Client: The target is a DUF1330 domain-containing protein from Pseudomonadota: MSAGYVIAQLKVTNPENYKEYVAKVSEVVKKFGGEYLVRNGEYQVVEGEDNFPRLVIIKFPTYEKALEWYHSDEYKPVKDIRLQNSEGNNIIVKGI

The starting nanobody, numbered sequentially, is: EVQLLESGGGEVQPGGSLRLSCAASGFTFSNYEMSWYRQAPGKQREWVSTILTNGQTGYAESVKGRFTISRDNAKNTLYLQMSSLRAEDTAVYYCAREYRDVRTGRRNPEEDVWGQGTLVTVKP

A model of the two together, with the target as the first chain:
């Protein structure tokens, strides 16, 4: 079965408020079978520009599970905290 | 006023099919992501499917291959074609408009809109 990957590239706009997101999101990710592979990890820009320095990669058991997590009522209030306190891009991609 | 009105629910036997509709008004339908959610008695509401403005679709694992989401922008209508229905599909089905700011791509959950729901019952 192909895994699902959440890839977020974010700029935190209110670090103090963002701490609440960090404190709450892991529990929800775990409930949907997600596993952090990268969580604000060190990286080097080898090509292009980088406007969103916080990189997060989460592996879910399937593409469908990643989508279910993103749209879940459990995640929505936690997602709102991230949306209010960061900018950037977030995609969900089907692995091989 | 933004409104979403679901219809097409009813009773059906296992293995049967239903087509749900959601009539949208009060906004430019073609500019929004649209979703179906469902809530069975005593359970949390769960996401079923989403269709993006570019036509891309996504499905929950439990319905993939059996349900098809579609939209008709000329009629401001969202659809869910359900087939191979099972007892566990019994739920109230909700149409939802998912807000995304056109200029920035950011979501604002306060702008999400929900319908009143339509009941689907799959009889044993």
């Amino acid at each position: 079965m192909s895994a699902g990957y959440v890839i977020a590239q974010l700029k935190v706009t209110n670090p103090e408020n963002y701490k609440e997101y960090v404190a709450k999101v892991s529990e929800v990710v775990k409930k949907f079978g997600g596993e952090y592979l990268v969580r604000n990890g060190e990286y080097q820009v080898v090509e292009g520009e980088d406007n969103f320095p916080r990189l997060v990669i989460i592996k879910f058991p399937t593409y469908e599970k990643a989508l279910e997590w993103y749209h879940s009522d459990e995640y929505k209030p936690v997602k709102d905290i991230r949306l209010q306190n960061s900018e950037g891009n977030n995609i969900i991609v089907k692995g091989i | 006023e933004v409104q979403l009105l679901e219809s097409g629910g009813g009773e059906v036997q296992p293995g049967g099919s239903l087509r749900l509709s959601c009539a949208a008004s009060g906004f430019t339908f073609s500019n929004y992501e649209m979703s179906w959610y469902r809530q069975a008695p005593g359970k949390q509401r769960e996401w079923v499917s989403t269709i993006l403005t570019n036509g891309q679709t996504g499905y929950a694992e439990s319905v993939k291959g059996r349900f098809t989401i579609s939209r008709d922008n000329a009629k401001n209508t969202l659809y869910l074609q359900m087939s191979s229905l099972r007892a566990e599909d019994t739920a109230v089905y909700y149409c939802a408009r998912e807000y995304r700011d056109v200029r920035t791509g950011r979501r604002n959950p306060e702008e999400d809109v929900w319908g009143q729901g339509t009941l689907v019952t799959v009889k044993p």

Consultant: All structures and outcomes here come from comparing computed models, not from measurements.

Client: How does the nanobody bind with Tyr59 to Met and Arg106 to Trp?

Consultant: It is predicted to bind far more weakly than the start, which remains our baseline. The binder's Tyr59, in CDR2, only grazes target Glu64 and Leu67, while Arg106, in CDR3, hydrogen-bonds to the backbone of target Leu83 and Ser86. Tryptophan may be unable to replace those bonds, but the variant has no reliable pose to check.

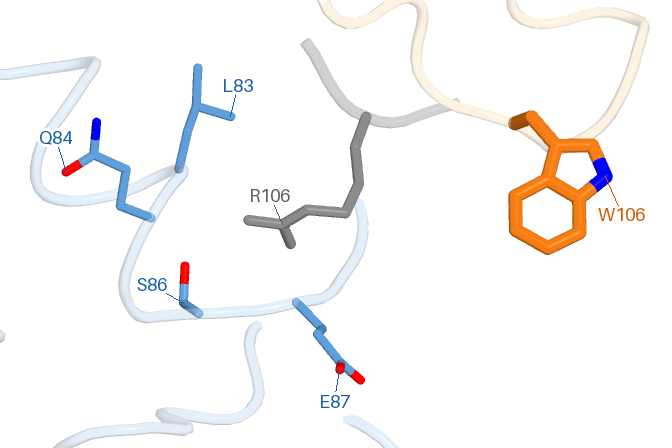
Arg106 to Trp is overlaid on the earlier pose, with the old side chain gray, the new one orange, and target Leu83, Gln84, Ser86 and Glu87 blue. Throughout, dashed lines are the polar contacts of just the one model drawn; the description keeps to bonds found in a majority of the models.

Client: Do Thr50 to Ser and Arg107 to Tyr compromise binding?

Consultant: No, they are a predicted improvement, and both enter the baseline. In CDR2, Thr50 rests against target His71, whereas Ser50 hydrogen-bonds to it. In CDR3, Tyr107 keeps arginine's contact with target Leu83 and adds packing and a hydrogen bond to Asp80, as suits a ring tipped with a hydroxyl. Binder Glu33 and Glu61 also gain hydrogen bonds to target His71 and Thr62, respectively, though Glu61 nears the like-charged target Glu64. Either mutation could account for the gain.

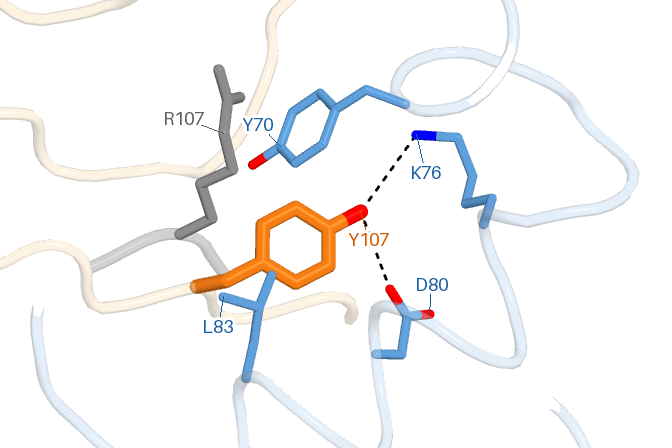
Arg107 to Tyr is shown with target Tyr70, Lys76, Asp80 and Leu83.

Client: Do Arg100 to Tyr and Glu110 to Gly impair binding?

Consultant: Yes, predicted binding is severely impaired. Neither original CDR3 residue holds a steady target contact, and the variant cannot be placed reliably, so contacts don't explain the loss.

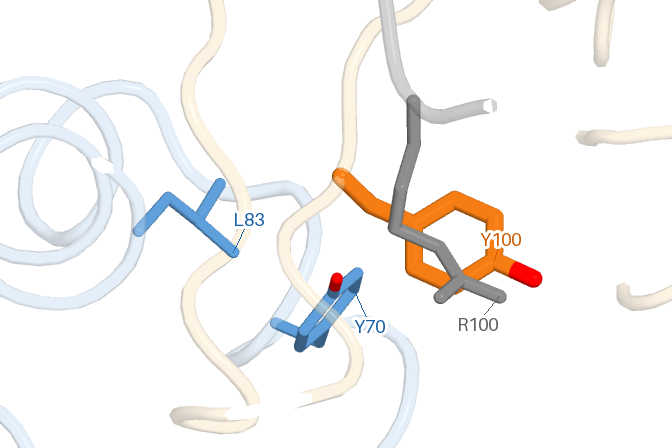
Arg100 to Tyr is overlaid on the earlier pose beside target Tyr70 and Leu83.

Client: Before I order Glu33 to Gln with Ser50 to Met, do they hurt binding?

Consultant: Yes, binding is expected to suffer badly. The binder's Glu33, in CDR1, and Ser50 both hydrogen-bond to target His71, and the variant finds no convincing pose. Removing the charge and swapping a small hydroxyl for a long nonpolar chain plausibly spoils the fit around that histidine.

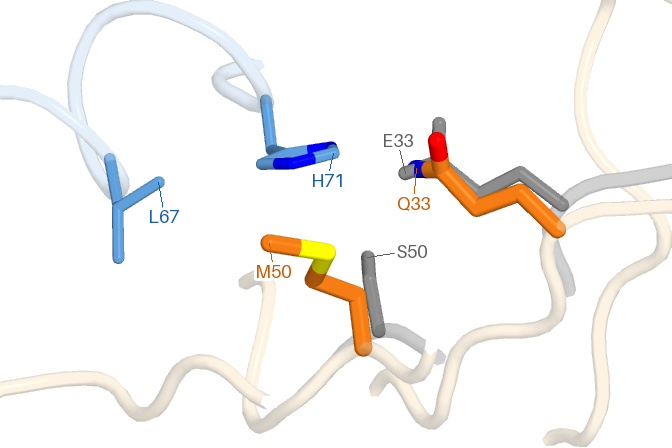
Ser50 to Met and Glu33 to Gln appear with target Leu67 and His71.

Client: What do Ser50 to Asp and Arg100 to Phe do to binding?

Consultant: They greatly weaken it in the model, leaving the pose uncertain. Aspartate replaces the hydroxyl that bonds to target His71 and may repel binder Glu33. Losing Arg100 could also matter, although it has no steady target partner.

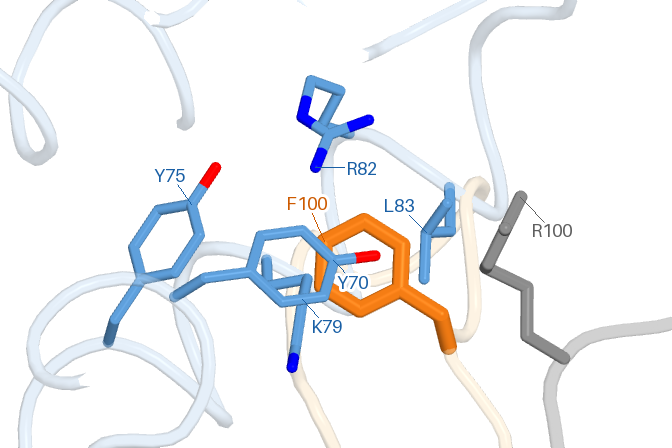
Arg100 to Phe is overlaid on the earlier pose near target Tyr70, Tyr75, Lys79, Arg82 and Leu83.

Client: How does the design with Ser50 to Thr and Thr104 to Arg compare?

Consultant: It is predicted to bind about as well as the baseline, which stays. Thr50 packs against target His71 instead of bonding to it, and binder Glu33 loses its bond there too. Position 104, in CDR3, makes no lasting contact either way. This hints that Tyr107 supplies much of the earlier gain.

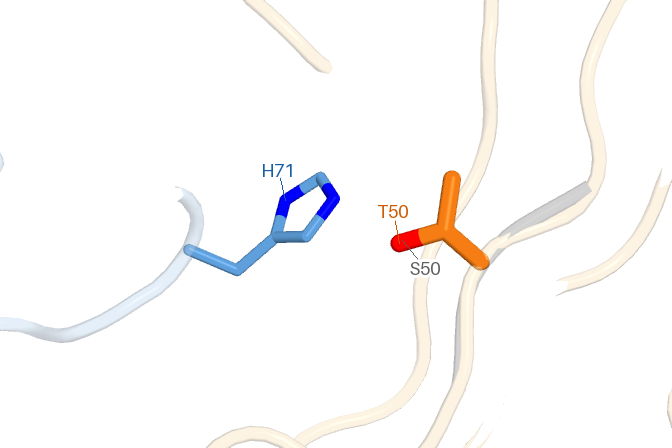
Ser50 to Thr is shown beside target His71.

Client: Do Tyr59 to Lys and Arg100 to Trp compromise binding?

Consultant: Yes, the predicted loss is large. Lys59 brushes target Glu64 and Leu67 as tyrosine does, and Trp100 finds no steady partner. However, binder Tyr107 loses its hydrogen bond and packing with target Asp80, suggesting an indirect disturbance of CDR3.

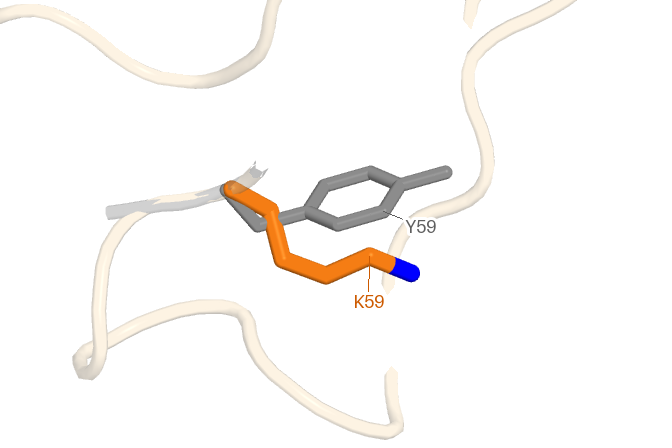
Tyr59 to Lys is shown with no target residue close enough to draw.

Client: Do Phe29 to Leu and Tyr99 to Gly impair binding?

Consultant: No, they improve predicted binding, and both join the baseline. Neither position 29 in CDR1 nor 99 in CDR3 steadily touches the target, before or after. Smaller residues might let the loops settle better, but the contacts offer no explanation.

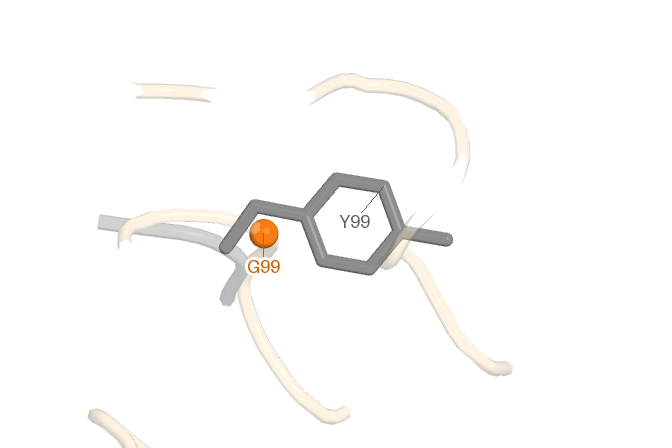
Tyr99 to Gly appears with no target residue near enough to include.

Client: Would ordering Ser50 to Thr with Val102 to Gly cost me any binding?

Consultant: Yes, binding is expected to suffer. Target His71 again loses its hydrogen bonds to binder positions 33 and 50, with threonine packing against it instead. Position 102, in CDR3, has no steady contact as either residue. Since Thr50 is tolerated alongside Arg104, the lost bonds may not be the whole explanation.

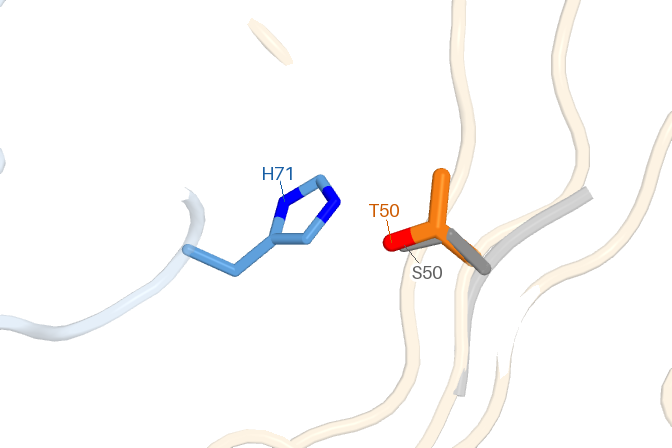
Ser50 to Thr appears with target His71.

Client: What do Arg100 to Met and Pro109 to Gln do?

Consultant: They weaken predicted binding. In the baseline, Pro109 in CDR3 lies against target Gln84. Gln109 only skims target Asp80, and Met100 gains just a glancing contact with target Leu83. Proline's rigid ring may both supply packing and brace the loop.

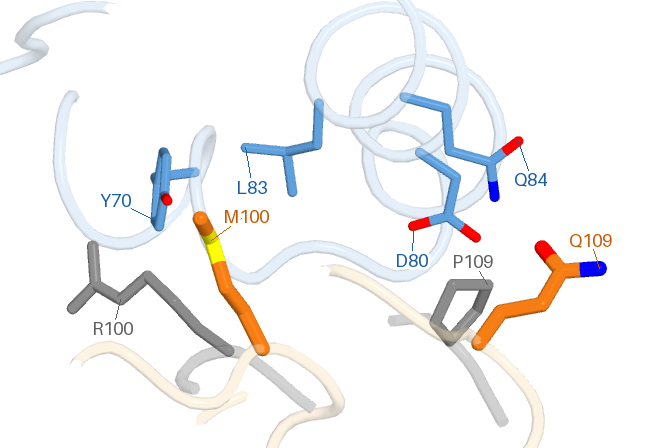
Pro109 to Gln and Arg100 to Met are shown with target Tyr70, Asp80, Leu83 and Gln84.

Client: How does the design with Arg100 to Ile and Arg106 to Gly bind?

Consultant: Far more weakly than the baseline, the prediction says, and without a dependable pose. Neither arginine has a steady target contact in this baseline, so altered loop shape or charge is only a guess.

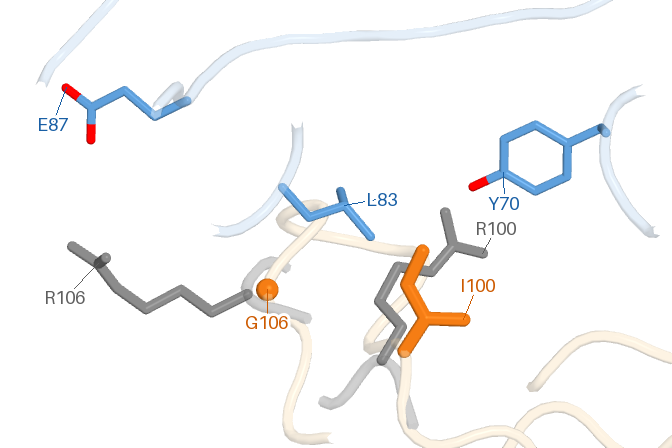
Arg100 to Ile and Arg106 to Gly appear with target Tyr70, Leu83 and Glu87.

Client: Do Ser50 to Thr and Glu98 to Lys compromise binding?

Consultant: Yes, modelled binding is weaker. Glu98, in CDR3, forms a salt bridge with target Lys76, which lysine cannot make. Binder Tyr107 also lets go of target Asp80, and positions 33 and 50 lose their hydrogen bonds to target His71. A positive charge near Lys76 may unsettle this patch.

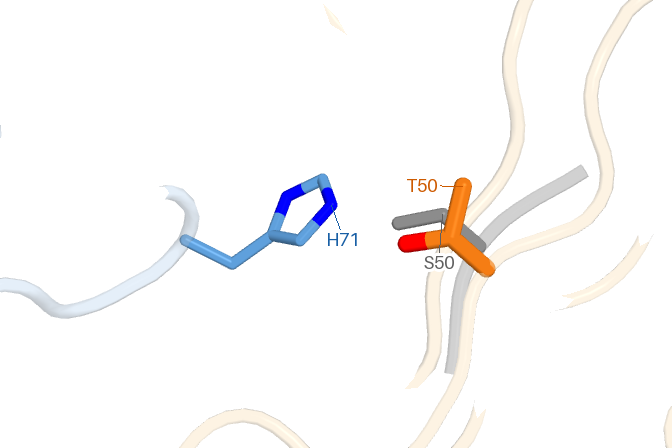
Ser50 to Thr is drawn next to target His71.

Client: Do Glu33 to Arg and Ser50 to Arg impair binding?

Consultant: Yes, predicted binding falls sharply, and no trustworthy pose emerges. Both hydrogen-bond partners of target His71 become long, positive side chains, which probably crowd the histidine and repel each other.

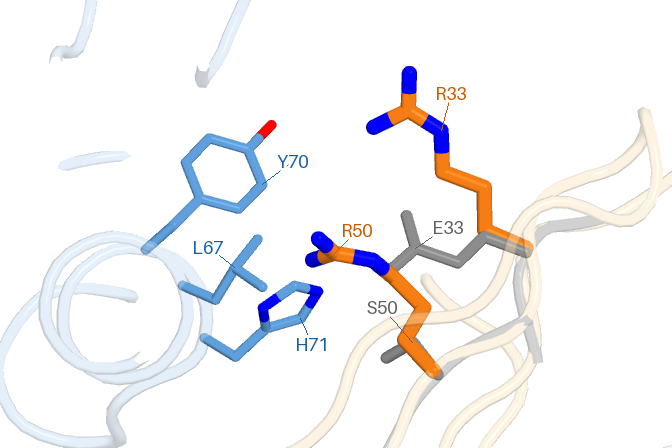
Ser50 to Arg and Glu33 to Arg are overlaid on the earlier pose with target Leu67, Tyr70 and His71.

Client: Before Ser50 to Thr and Glu110 to Gly go on the order sheet, do they hurt?

Consultant: No, they are predicted to be essentially neutral, so the baseline stands. Thr50 trades a hydrogen bond for packing on target His71, and position 110 remains without a steady contact. Tolerance of Gly110 here casts suspicion on Tyr100 in their earlier pairing.

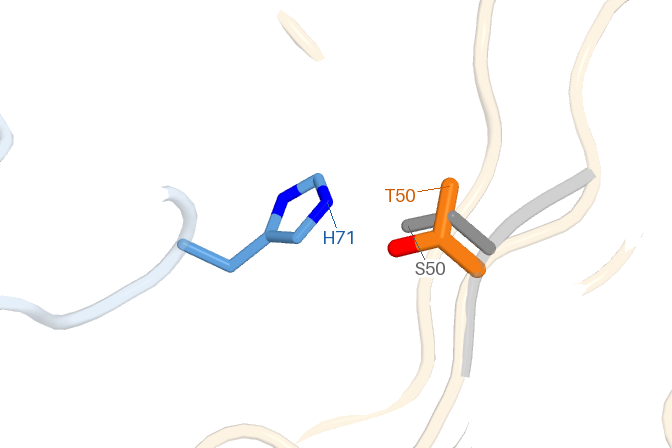
Ser50 to Thr is pictured alongside target His71.

Client: What do Glu98 to Ser and Val102 to Gly do to binding?

Consultant: They strengthen predicted binding, and both are carried forward. Neither new residue steadily contacts the target, and the salt bridge to target Lys76 disappears, but binder Ser50 now packs against target His71 as well as bonding to it. The bridge thus looks dispensable, so its loss alone is unlikely to explain the Lys98 result. Gly102 appears in both a weaker and a stronger design, leaving its role unclear.

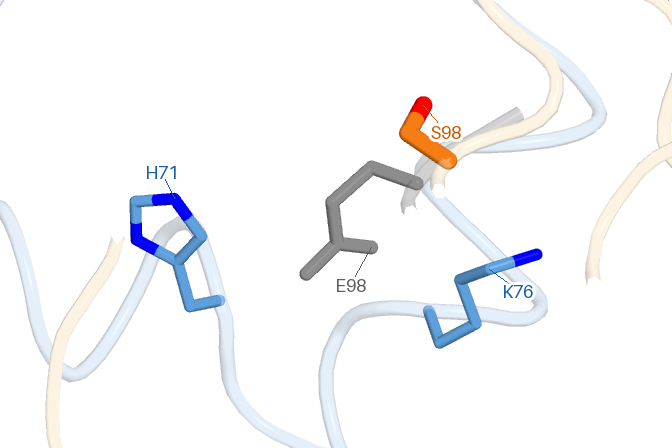
Glu98 to Ser is shown with target His71 and Lys76.

Client: How does the design with Ser50 to Phe and Pro109 to Asn compare?

Consultant: It is predicted to bind far more weakly than the baseline, with no reliable placement. Phenylalanine cannot make serine's hydrogen bond to target His71 and may be too bulky there, while asparagine removes the proline ring that rests on target Gln84.

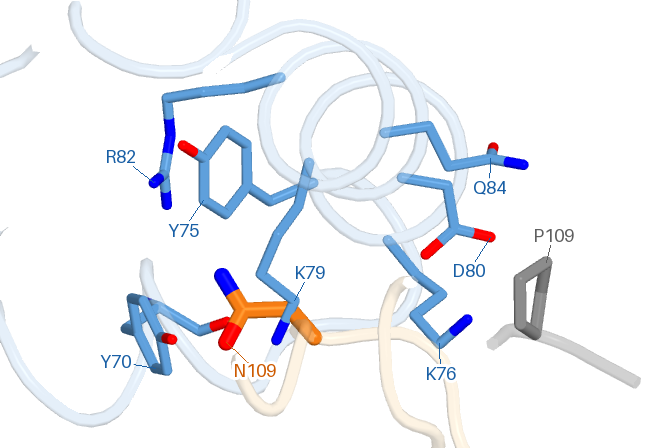
Pro109 to Asn is overlaid on the earlier pose among target residues including Lys76, Asp80 and Gln84.

Client: Which design comes out best overall?

Consultant: The one carrying Phe29 to Leu, Thr50 to Ser, Glu98 to Ser, Tyr99 to Gly, Val102 to Gly and Arg107 to Tyr. It has a confidently modelled interface and is predicted to bind far better than the start: EVQLLESGGGEVQPGGSLRLSCAASGFTLSNYEMSWYRQAPGKQREWVSSILTNGQTGYAESVKGRFTISRDNAKNTLYLQMSSLRAEDTAVYYCARSGRDGRTGRYNPEEDVWGQGTLVTVKP

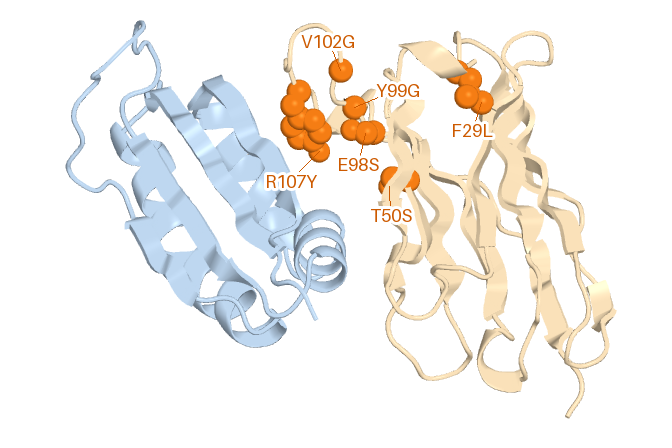
The whole final complex shows the target in pale blue and the binder in pale orange, with side chains that differ from the start as orange spheres.

Client: So what does this target want from a binder?

Consultant: The predictions favor surrounding target His71 with binder Glu33, a small hydroxyl residue at 50, and the framework aromatics Tyr37 and Trp47. Tyr37 bonds to the histidine's backbone, while Trp47 also covers target Leu67 and Glu68. Elsewhere in the unvaried framework, Arg45 and Lys64 form salt bridges with target Asp73 and Glu64, respectively, and Ala60 and Glu61 meet target Glu68.

In CDR3, they favor tyrosine at 107, bonding to target Lys76 and Asp80 and lying against Leu83. Binder Pro109 rests on target Gln84, and binder Asp112 pairs with target Lys76. Small residues suit 98, 99 and 102, though none is tested alone.

The predictions disfavor bulky or charged residues at binder position 50, lysine at 98, and replacing Glu33, Tyr59, Arg106 or Pro109, with the caution that these mutations all come in pairs. They also favor keeping Arg100: it has no steady target contact, yet every design that replaces it fares worse.